Q: What is the target, and where does the antibody meet it?

A: It is an XRE-family transcriptional regulator from Haliangium ochraceum, possibly just one domain of it. The site spans several helices and their adjoining loops, mixing leucines with charged side chains.

Q: These are the starting sequences, numbered sequentially along each chain.

Target: MSQRLSIRIGKAALEGRRTLGLTQEEVAERLNISVDYYGRVERGVVLPGVNTLQRMALVLRLDGNALLGL

Antibody Fv: VH: QVQLQESGPGLVAPSQSLSITCTVSGFTSDSAINNWVRQPPGKGLEWLGMIHSNGYVNYNSALKSRLSISKDNSKSQVFLKMNSLHTDDTARYYCARQLSESMDYWGQGTTVTVSS VL: DIVLTQSPASLSASVGETVTITCRASGNSFMLLAWYQQKQGKSPQLLVYYSSKKGDGVPSRFSGSGSGTQYSLKINSLQPDDFGSYYCQHNGFYDTFGGGTKLEIK

Modelled complex:
Amino acid sequence: MSQRLSIRIGKAALEGRRTLGLTQEEVAERLNISVDYYGRVERGVVLPGVNTLQRMALVLRLDGNALLGL
Amino acid sequence: QVQLQESGPGLVAPSQSLSITCTVSGFTSDSAINNWVRQPPGKGLEWLGMIHSNGYVNYNSALKSRLSISKDNSKSQVFLKMNSLHTDDTARYYCARQLSESMDYWGQGTTVTVSS
Amino acid sequence: DIVLTQSPASLSASVGETVTITCRASGNSFMLLAWYQQKQGKSPQLLVYYSSKKGDGVPSRFSGSGSGTQYSLKINSLQPDDFGSYYCQHNGFYDTFGGGTKLEIK
């Protein structure tokens, strides 16, 4: 059973962030978004826009195909 | 203390394959990104690729068709394979570990000479 | 792919001088830019990451700056141990290094 896309993206972001040793505040700074918004993305409560998702994959070095379930 | 040690063949003939092993010690987590970088004699650094903590691999686009990066977490090893070697592949090959946003720990490198 | 152009390719300076090395990116690098020092015969060592944040144990005389496509590394009051090669590096889908700057004693 596939997880909801927002939850899949949030889990990937959390794992990438912890791999790089970054706080949520530091990731939010890298993405130029509020820490509150990033926290909601990471918890799977909100789905980020495509530009933010692209920046997340760049900053956290994520696999775009895996994020989308492909 | 994190320690990285590259082990490779030294001398390899053209058209053959290169295999290098990076052995990691002193690290308590498999949640790091491992990079491969090479440096031809007297020249600059060239990024070859990386393997993410979750197994995702990305390669230098110009070399992608010849490269393979993998790891074995049970042995704390990261592997680089390069096929179809040319004399231009003569270089010092480094593994570098990314425990932060940048490559903050490097091995000593191992020299590979591609010559007939 | 982002291409990094470092300048100058080589630089001669005296102990005590202040020098600046530049790195120009072919596109916006979003401050995902690091600087490494490589002394003759040694492995590279991280100096700066995220454009201006210093790595662990890096002396205060090293400072990085820049955003967008223009980045620089400044070394105040050069010490004998600072001579060697310097590389900028962008963390993208394809990490790239600049061509390097060799810093030599005058």

How do they fit together?

A: The target's Arg61 is surrounded by heavy-chain Ile33, Met50, His52 and Gln98 and light-chain Asp95. The heavy chain also reaches the target's Thr19, Leu22, Arg30, Leu62 and Asp63, while the light chain covers Arg30, Arg55, Leu58 and Val59. All structures and outcomes here are computed predictions, not measurements.

Q: The first trial pairs heavy-chain Y56E with light-chain K53R. Tyr56 rests on the target's Leu62 and Asp63, and Lys53 grazes its Arg30. Is predicted binding increased, decreased or unchanged?

A: Decreased. Glu56 hydrogen-bonds to the backbone of the target's Asp63 but loses Leu62. Arg53 forms a salt bridge with the target's Glu29. However, Glu56 sits near Asp63 and Arg53 near Arg30, so repulsion between like charges may outweigh the gains.

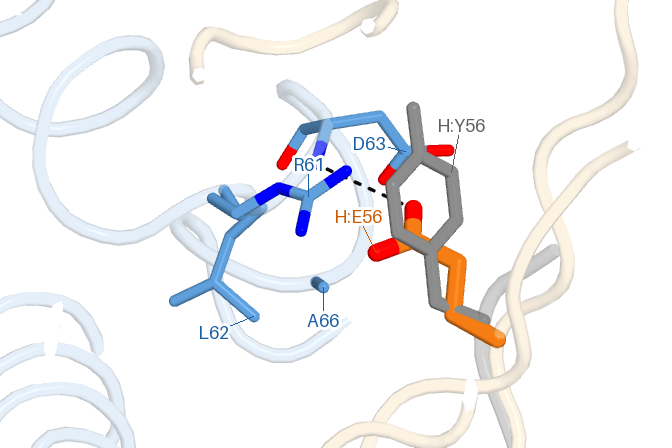
Heavy-chain Y56E beside the target's Arg61, Leu62 and Asp63, with the old side chain gray, the new one orange and target residues blue. Here and below, any dashes link polar atoms that lie close in one sampled model; the text goes by what most predictions agree on, which may be fewer bonds.

Q: The starting design remains the current lead. How do heavy-chain Y56F, at that same tyrosine, and light-chain N91D, at a residue skimming the target's Leu58, change predicted affinity?

A: They lower it sharply. Phe56 keeps the target's Asp63 but loses Leu62, and heavy-chain His52 loses its bond to the Arg61 backbone. Asp91 still skims Leu58, where a charge may be unwelcome, but the swaps are not separated.

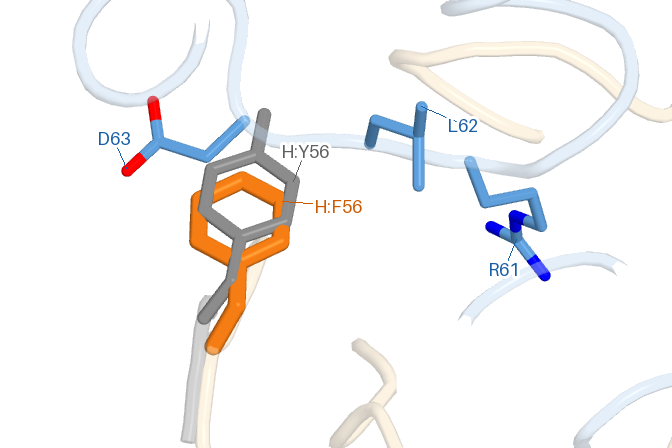
Heavy-chain Y56F with the target's Arg61, Leu62 and Asp63.

Q: Heavy-chain His52 lies against the target's Thr19 and Arg61 and hydrogen-bonds to the backbone of Leu60 and Arg61. Heavy-chain Glu101 touches the target's Leu22 and forms a salt bridge with Arg30. What consequence do H52S and E101H have?

A: Predicted binding becomes much weaker, and the antibody cannot be placed reliably. Serine is probably too short to stand in for the ring, while histidine gives up the charge pairing with the target's Arg30.

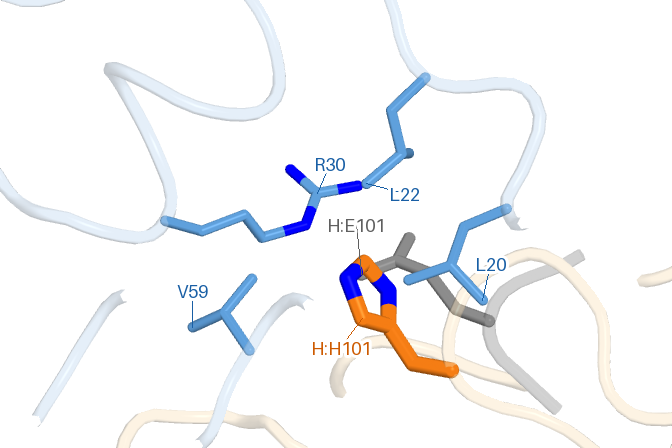
Heavy-chain E101H, overlaid on the earlier pose, with the target's Leu20, Leu22, Arg30 and Val59.

Q: Heavy-chain Ser53 hydrogen-bonds to the target's Thr19, and light-chain Asp95 pairs with its Arg61. How would you classify the effect of S53N with D95E?

A: A large predicted decrease. Asn53 has no lasting contact, while Glu95 keeps the salt bridge. The heavy-chain Glu101 backbone gains a bond to the target's Arg61, but heavy-chain Met50 loses that arginine and His52 loses both backbone bonds. The longer acid may shift Arg61 within its pocket.

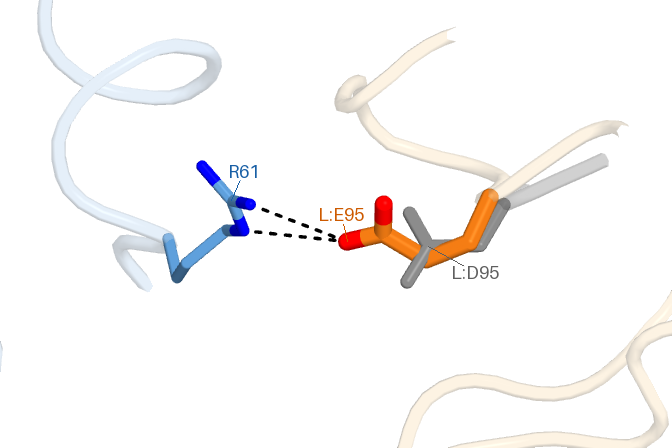
Light-chain D95E with the target's Arg61.

Q: Heavy-chain Leu99 brushes the target's Thr19, Leu20 and Gly21. How does L99H, together with light-chain K53Q at the lysine near the target's Arg30, change affinity?

A: It is predicted to fall steeply. His99 brushes the same residues, and Gln53 makes no consistent contact. These small differences do not explain the drop.

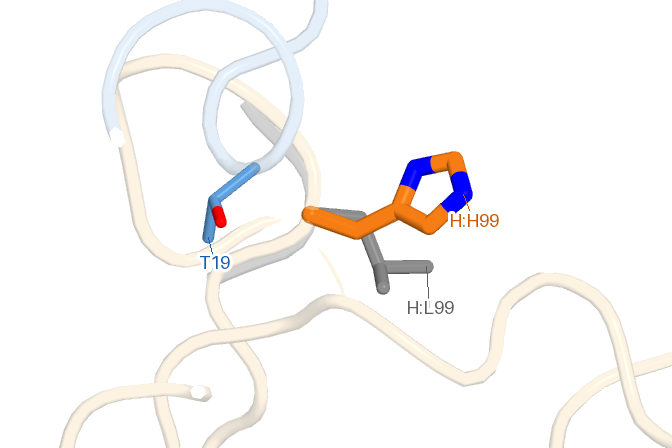
Heavy-chain L99H with the target's Thr19.

Q: Heavy-chain Ser31 only grazes the target's Thr19, to which heavy-chain Ser53 is bonded. What follows from S31Y with S53G?

A: Predicted binding is about the same, so the current lead stays. Tyr31 still only grazes the target, and Gly53 loses the bond. Heavy-chain Met50 and His52 lose the same contacts as with S53N and D95E, so those losses alone probably do not explain that earlier fall.

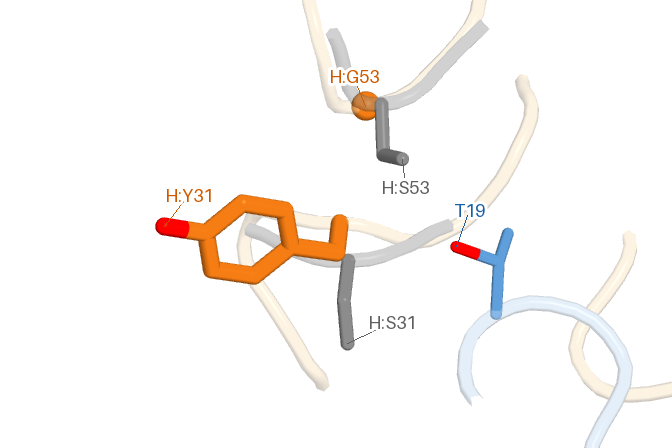
Heavy-chain S31Y and S53G with the target's Thr19.

Q: Heavy-chain Tyr56 covers the target's Leu62 and Asp63, and light-chain Leu32 sits against its Leu58 and Val59. Do Y56N and L32V increase binding, decrease it or leave it unchanged?

A: They decrease it greatly in the prediction, and no dependable pose emerges. Both side chains shrink, which plausibly uncovers two hydrophobic patches at once.

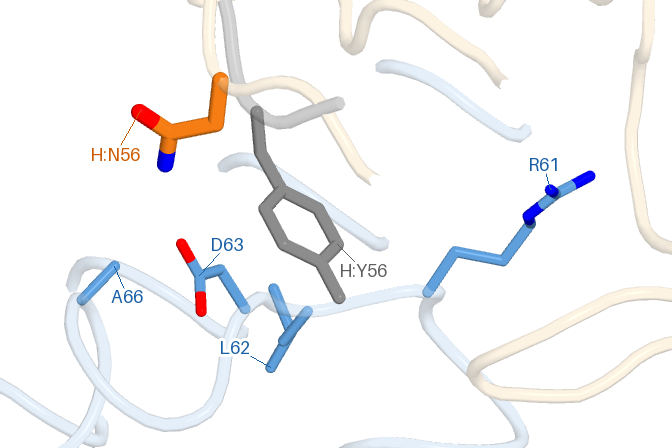
Heavy-chain Y56N with the target's Arg61, Leu62 and Asp63.

Q: How does affinity respond to heavy-chain H52T, at the histidine between the target's Thr19 and Arg61, plus light-chain S29V, at a serine with no regular contact?

A: It is expected to drop a long way, with the pose left uncertain. Threonine probably cannot reach the target's backbone as histidine does, though Val29 could also disturb its own loop.

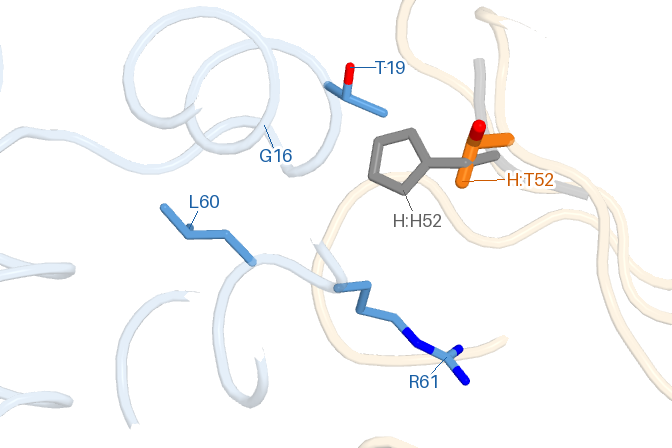
Heavy-chain H52T, overlaid on the earlier pose, with the target's Thr19, Leu60 and Arg61.

Q: What consequence does heavy-chain H52Y, at that same histidine, have when combined with light-chain Y50H, whose tyrosine leans on the target's Arg30?

A: Modelled binding becomes far weaker, again without a trustworthy pose. Tyrosine at heavy-chain 52 is bulkier and lacks the ring nitrogens, so aromatic character alone may not suffice. The smaller light-chain His50 may also cover the arginine less well.

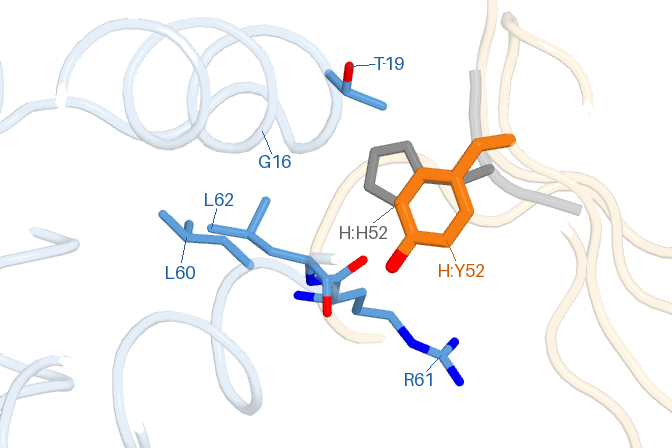
Heavy-chain H52Y, overlaid on the earlier pose, with the target's Thr19, Leu60 and Arg61.

Q: Heavy-chain Tyr56 touches the target's Leu62 and Asp63, and heavy-chain Glu101 meets its Leu22 and Arg30. How would you classify Y56F with E101N?

A: Predicted binding is increased, and this becomes the current lead. Phe56 keeps both contacts. Asn101 trades the salt bridge for hydrogen bonds to the target's Arg30 and the backbone of Val59. Heavy-chain Ile33 and Gln98 now meet the target's Leu20, though His52 loses its bond to the Arg61 backbone. A neutral amide may suit this partly hydrophobic spot better than an acid. Y56F has now appeared in a gain and a loss, so its partner swap evidently matters.

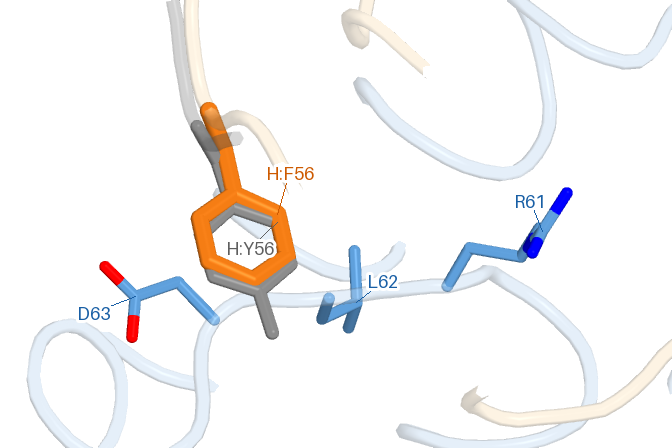
Heavy-chain Y56F with the target's Arg61, Leu62 and Asp63.

Q: In that design, heavy-chain Val57 has no stable contact, while heavy-chain Gln98 touches the target's Leu20 and bonds to Arg61. How do V57T and Q98V change affinity?

A: They probably leave it about unchanged in the model, and neither is kept. Thr57 stays out of contact, and Val98 only skims the target's Thr19, Leu20 and Arg61. Light-chain Asn91 picks up a hydrogen bond to Arg61, which may compensate.

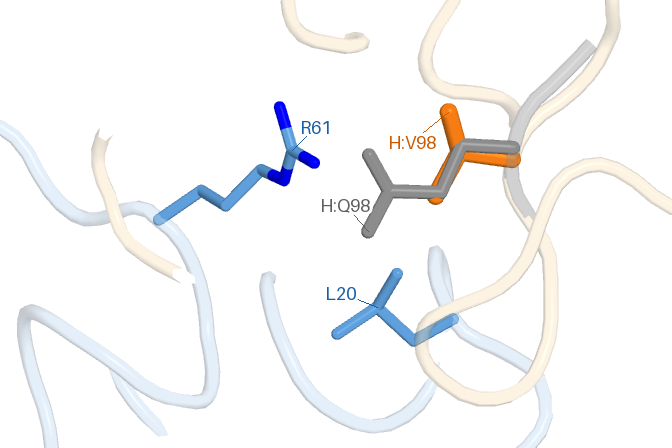
Heavy-chain Q98V with the target's Leu20 and Arg61.

Q: Heavy-chain Thr28 makes no lasting contact, and heavy-chain His52 still touches the target's Thr19 and Arg61 and bonds to the Leu60 backbone. What do T28S and H52T do?

A: Predicted binding becomes much weaker, with no reliable placement. H52T has now fared badly beside two different swaps at non-contacting positions, making loss of the histidine the likely cause.

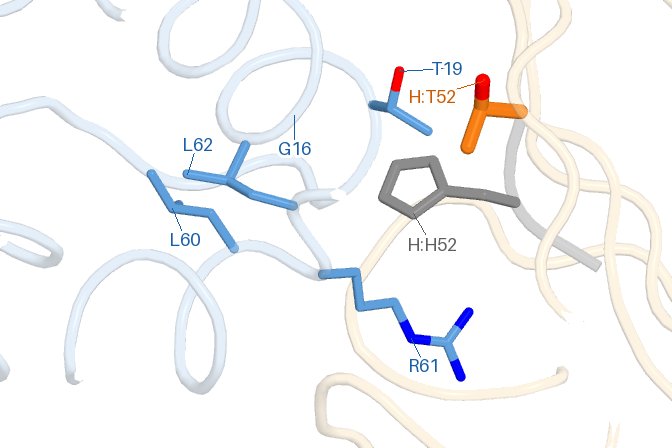
Heavy-chain H52T with the target's Thr19, Leu60 and Arg61.

Q: Heavy-chain Asn101 bonds to the target's Arg30 and Val59, and light-chain Tyr50 lies along its Glu29 and Arg30. With N101M and Y50Q, is binding increased, decreased or unchanged?

A: Greatly decreased in the prediction, and the pose is uncertain. Methionine cannot reproduce the amide's hydrogen bonds, and glutamine offers no ring, so the target's Arg30 may lose support from both chains.

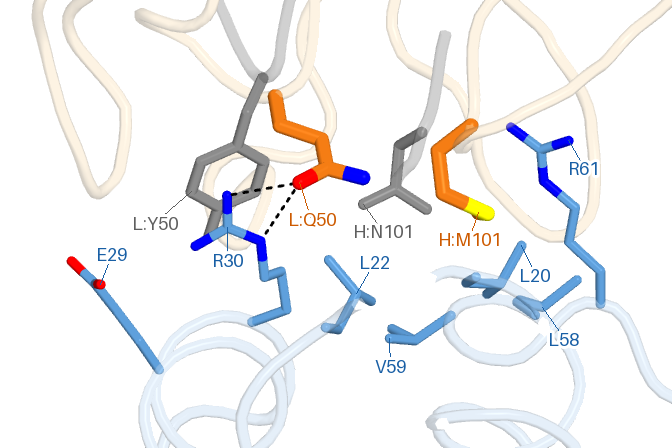
Heavy-chain N101M and light-chain Y50Q with the target's Glu29, Arg30 and Val59.

Q: Heavy-chain Ile33 contacts the target's Leu20 and Arg61, and heavy-chain Ser100 bonds to Leu20 backbone to backbone. How do I33L and S100K change affinity?

A: They are predicted to raise it, and both enter the current lead. Leu33 keeps the same partners. Lys100 retains the backbone bond, lies along the target's Leu22 and Glu26, and forms a salt bridge with Glu26, although heavy-chain Leu99 loses its packing against Leu20. The lysine's reach and charge are the likelier explanation, but it is not tested alone.

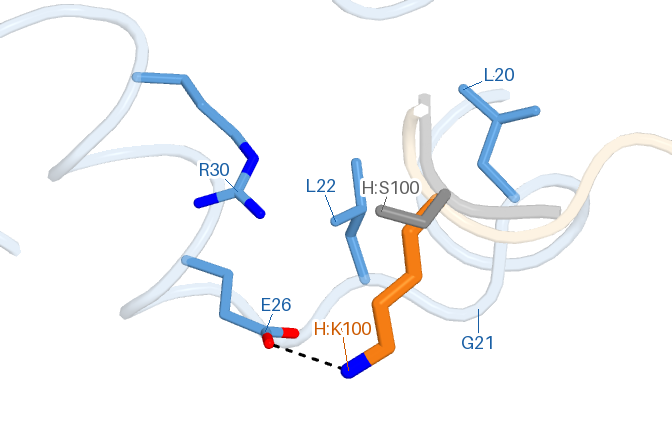
Heavy-chain S100K with the target's Leu20, Leu22 and Glu26.

Q: Heavy-chain Ala32 grazes the target's Thr19, and heavy-chain Asn34 has no regular contact. What consequence do A32S and N34V have?

A: Predicted binding becomes stronger, and both are kept. Ser32 still only grazes the target and Val34 stays out of contact, so the contacts do not explain the gain. The swaps might steady the loop carrying heavy-chain Leu33.

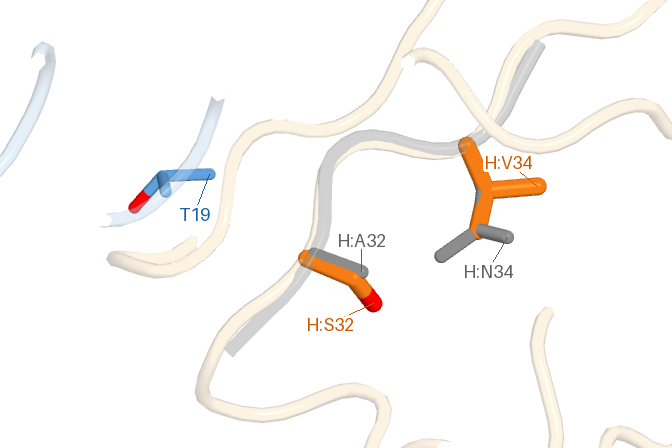
Heavy-chain A32S and N34V with the target's Thr19.

Q: Which design is best overall?

A: This last one, with heavy-chain A32S, I33L, N34V, Y56F, S100K and E101N and an unchanged light chain. It is predicted to bind far better than the start, with a confidently modelled interface.

Final design: VH: QVQLQESGPGLVAPSQSLSITCTVSGFTSDSSLVNWVRQPPGKGLEWLGMIHSNGFVNYNSALKSRLSISKDNSKSQVFLKMNSLHTDDTARYYCARQLKNSMDYWGQGTTVTVSS VL: DIVLTQSPASLSASVGETVTITCRASGNSFMLLAWYQQKQGKSPQLLVYYSSKKGDGVPSRFSGSGSGTQYSLKINSLQPDDFGSYYCQHNGFYDTFGGGTKLEIK

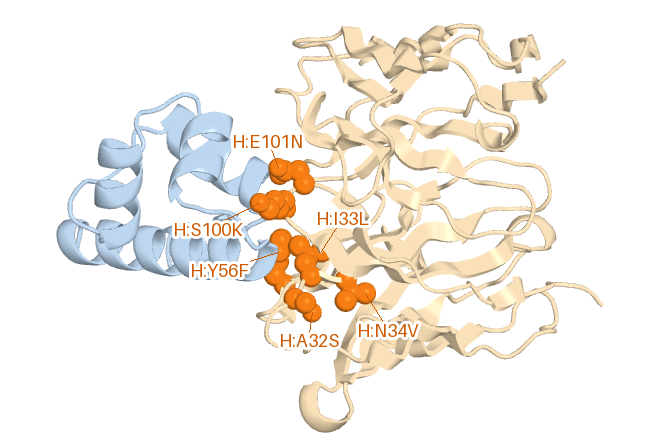
The final complex, with the target pale blue, the binder pale orange and side chains that differ from the start as orange spheres.

Q: What does this target want from a binder?

A: The predictions favor enclosing its Arg61. Heavy-chain Leu33, Met50 and His52 supply packing, heavy-chain Asn35 and Gln98 and the light-chain Gly92 backbone supply hydrogen bonds, and light-chain Asp95 supplies a short acid. His52, which also bonds to the target's Leu60 backbone, looks hardest to replace, whereas heavy-chain Ser53 and Gln98 look more forgiving.

Around that center, they favor an aromatic ring at heavy-chain 56 over the target's Leu62 and Asp63, and a long positive side chain at heavy-chain 100 toward Glu26. The target's Arg30 appears to suit a neutral amide at heavy-chain 101 and tyrosine at light-chain 50. Light-chain Phe30 and Leu32 provide hydrophobic cover for the target's Arg55 and Leu58.

They disfavor replacing heavy-chain His52, shrinking the side chains that cover the target's leucines, and placing like charges beside its Asp63 or Arg30. Because every trial pairs two swaps, each of these preferences remains an inference.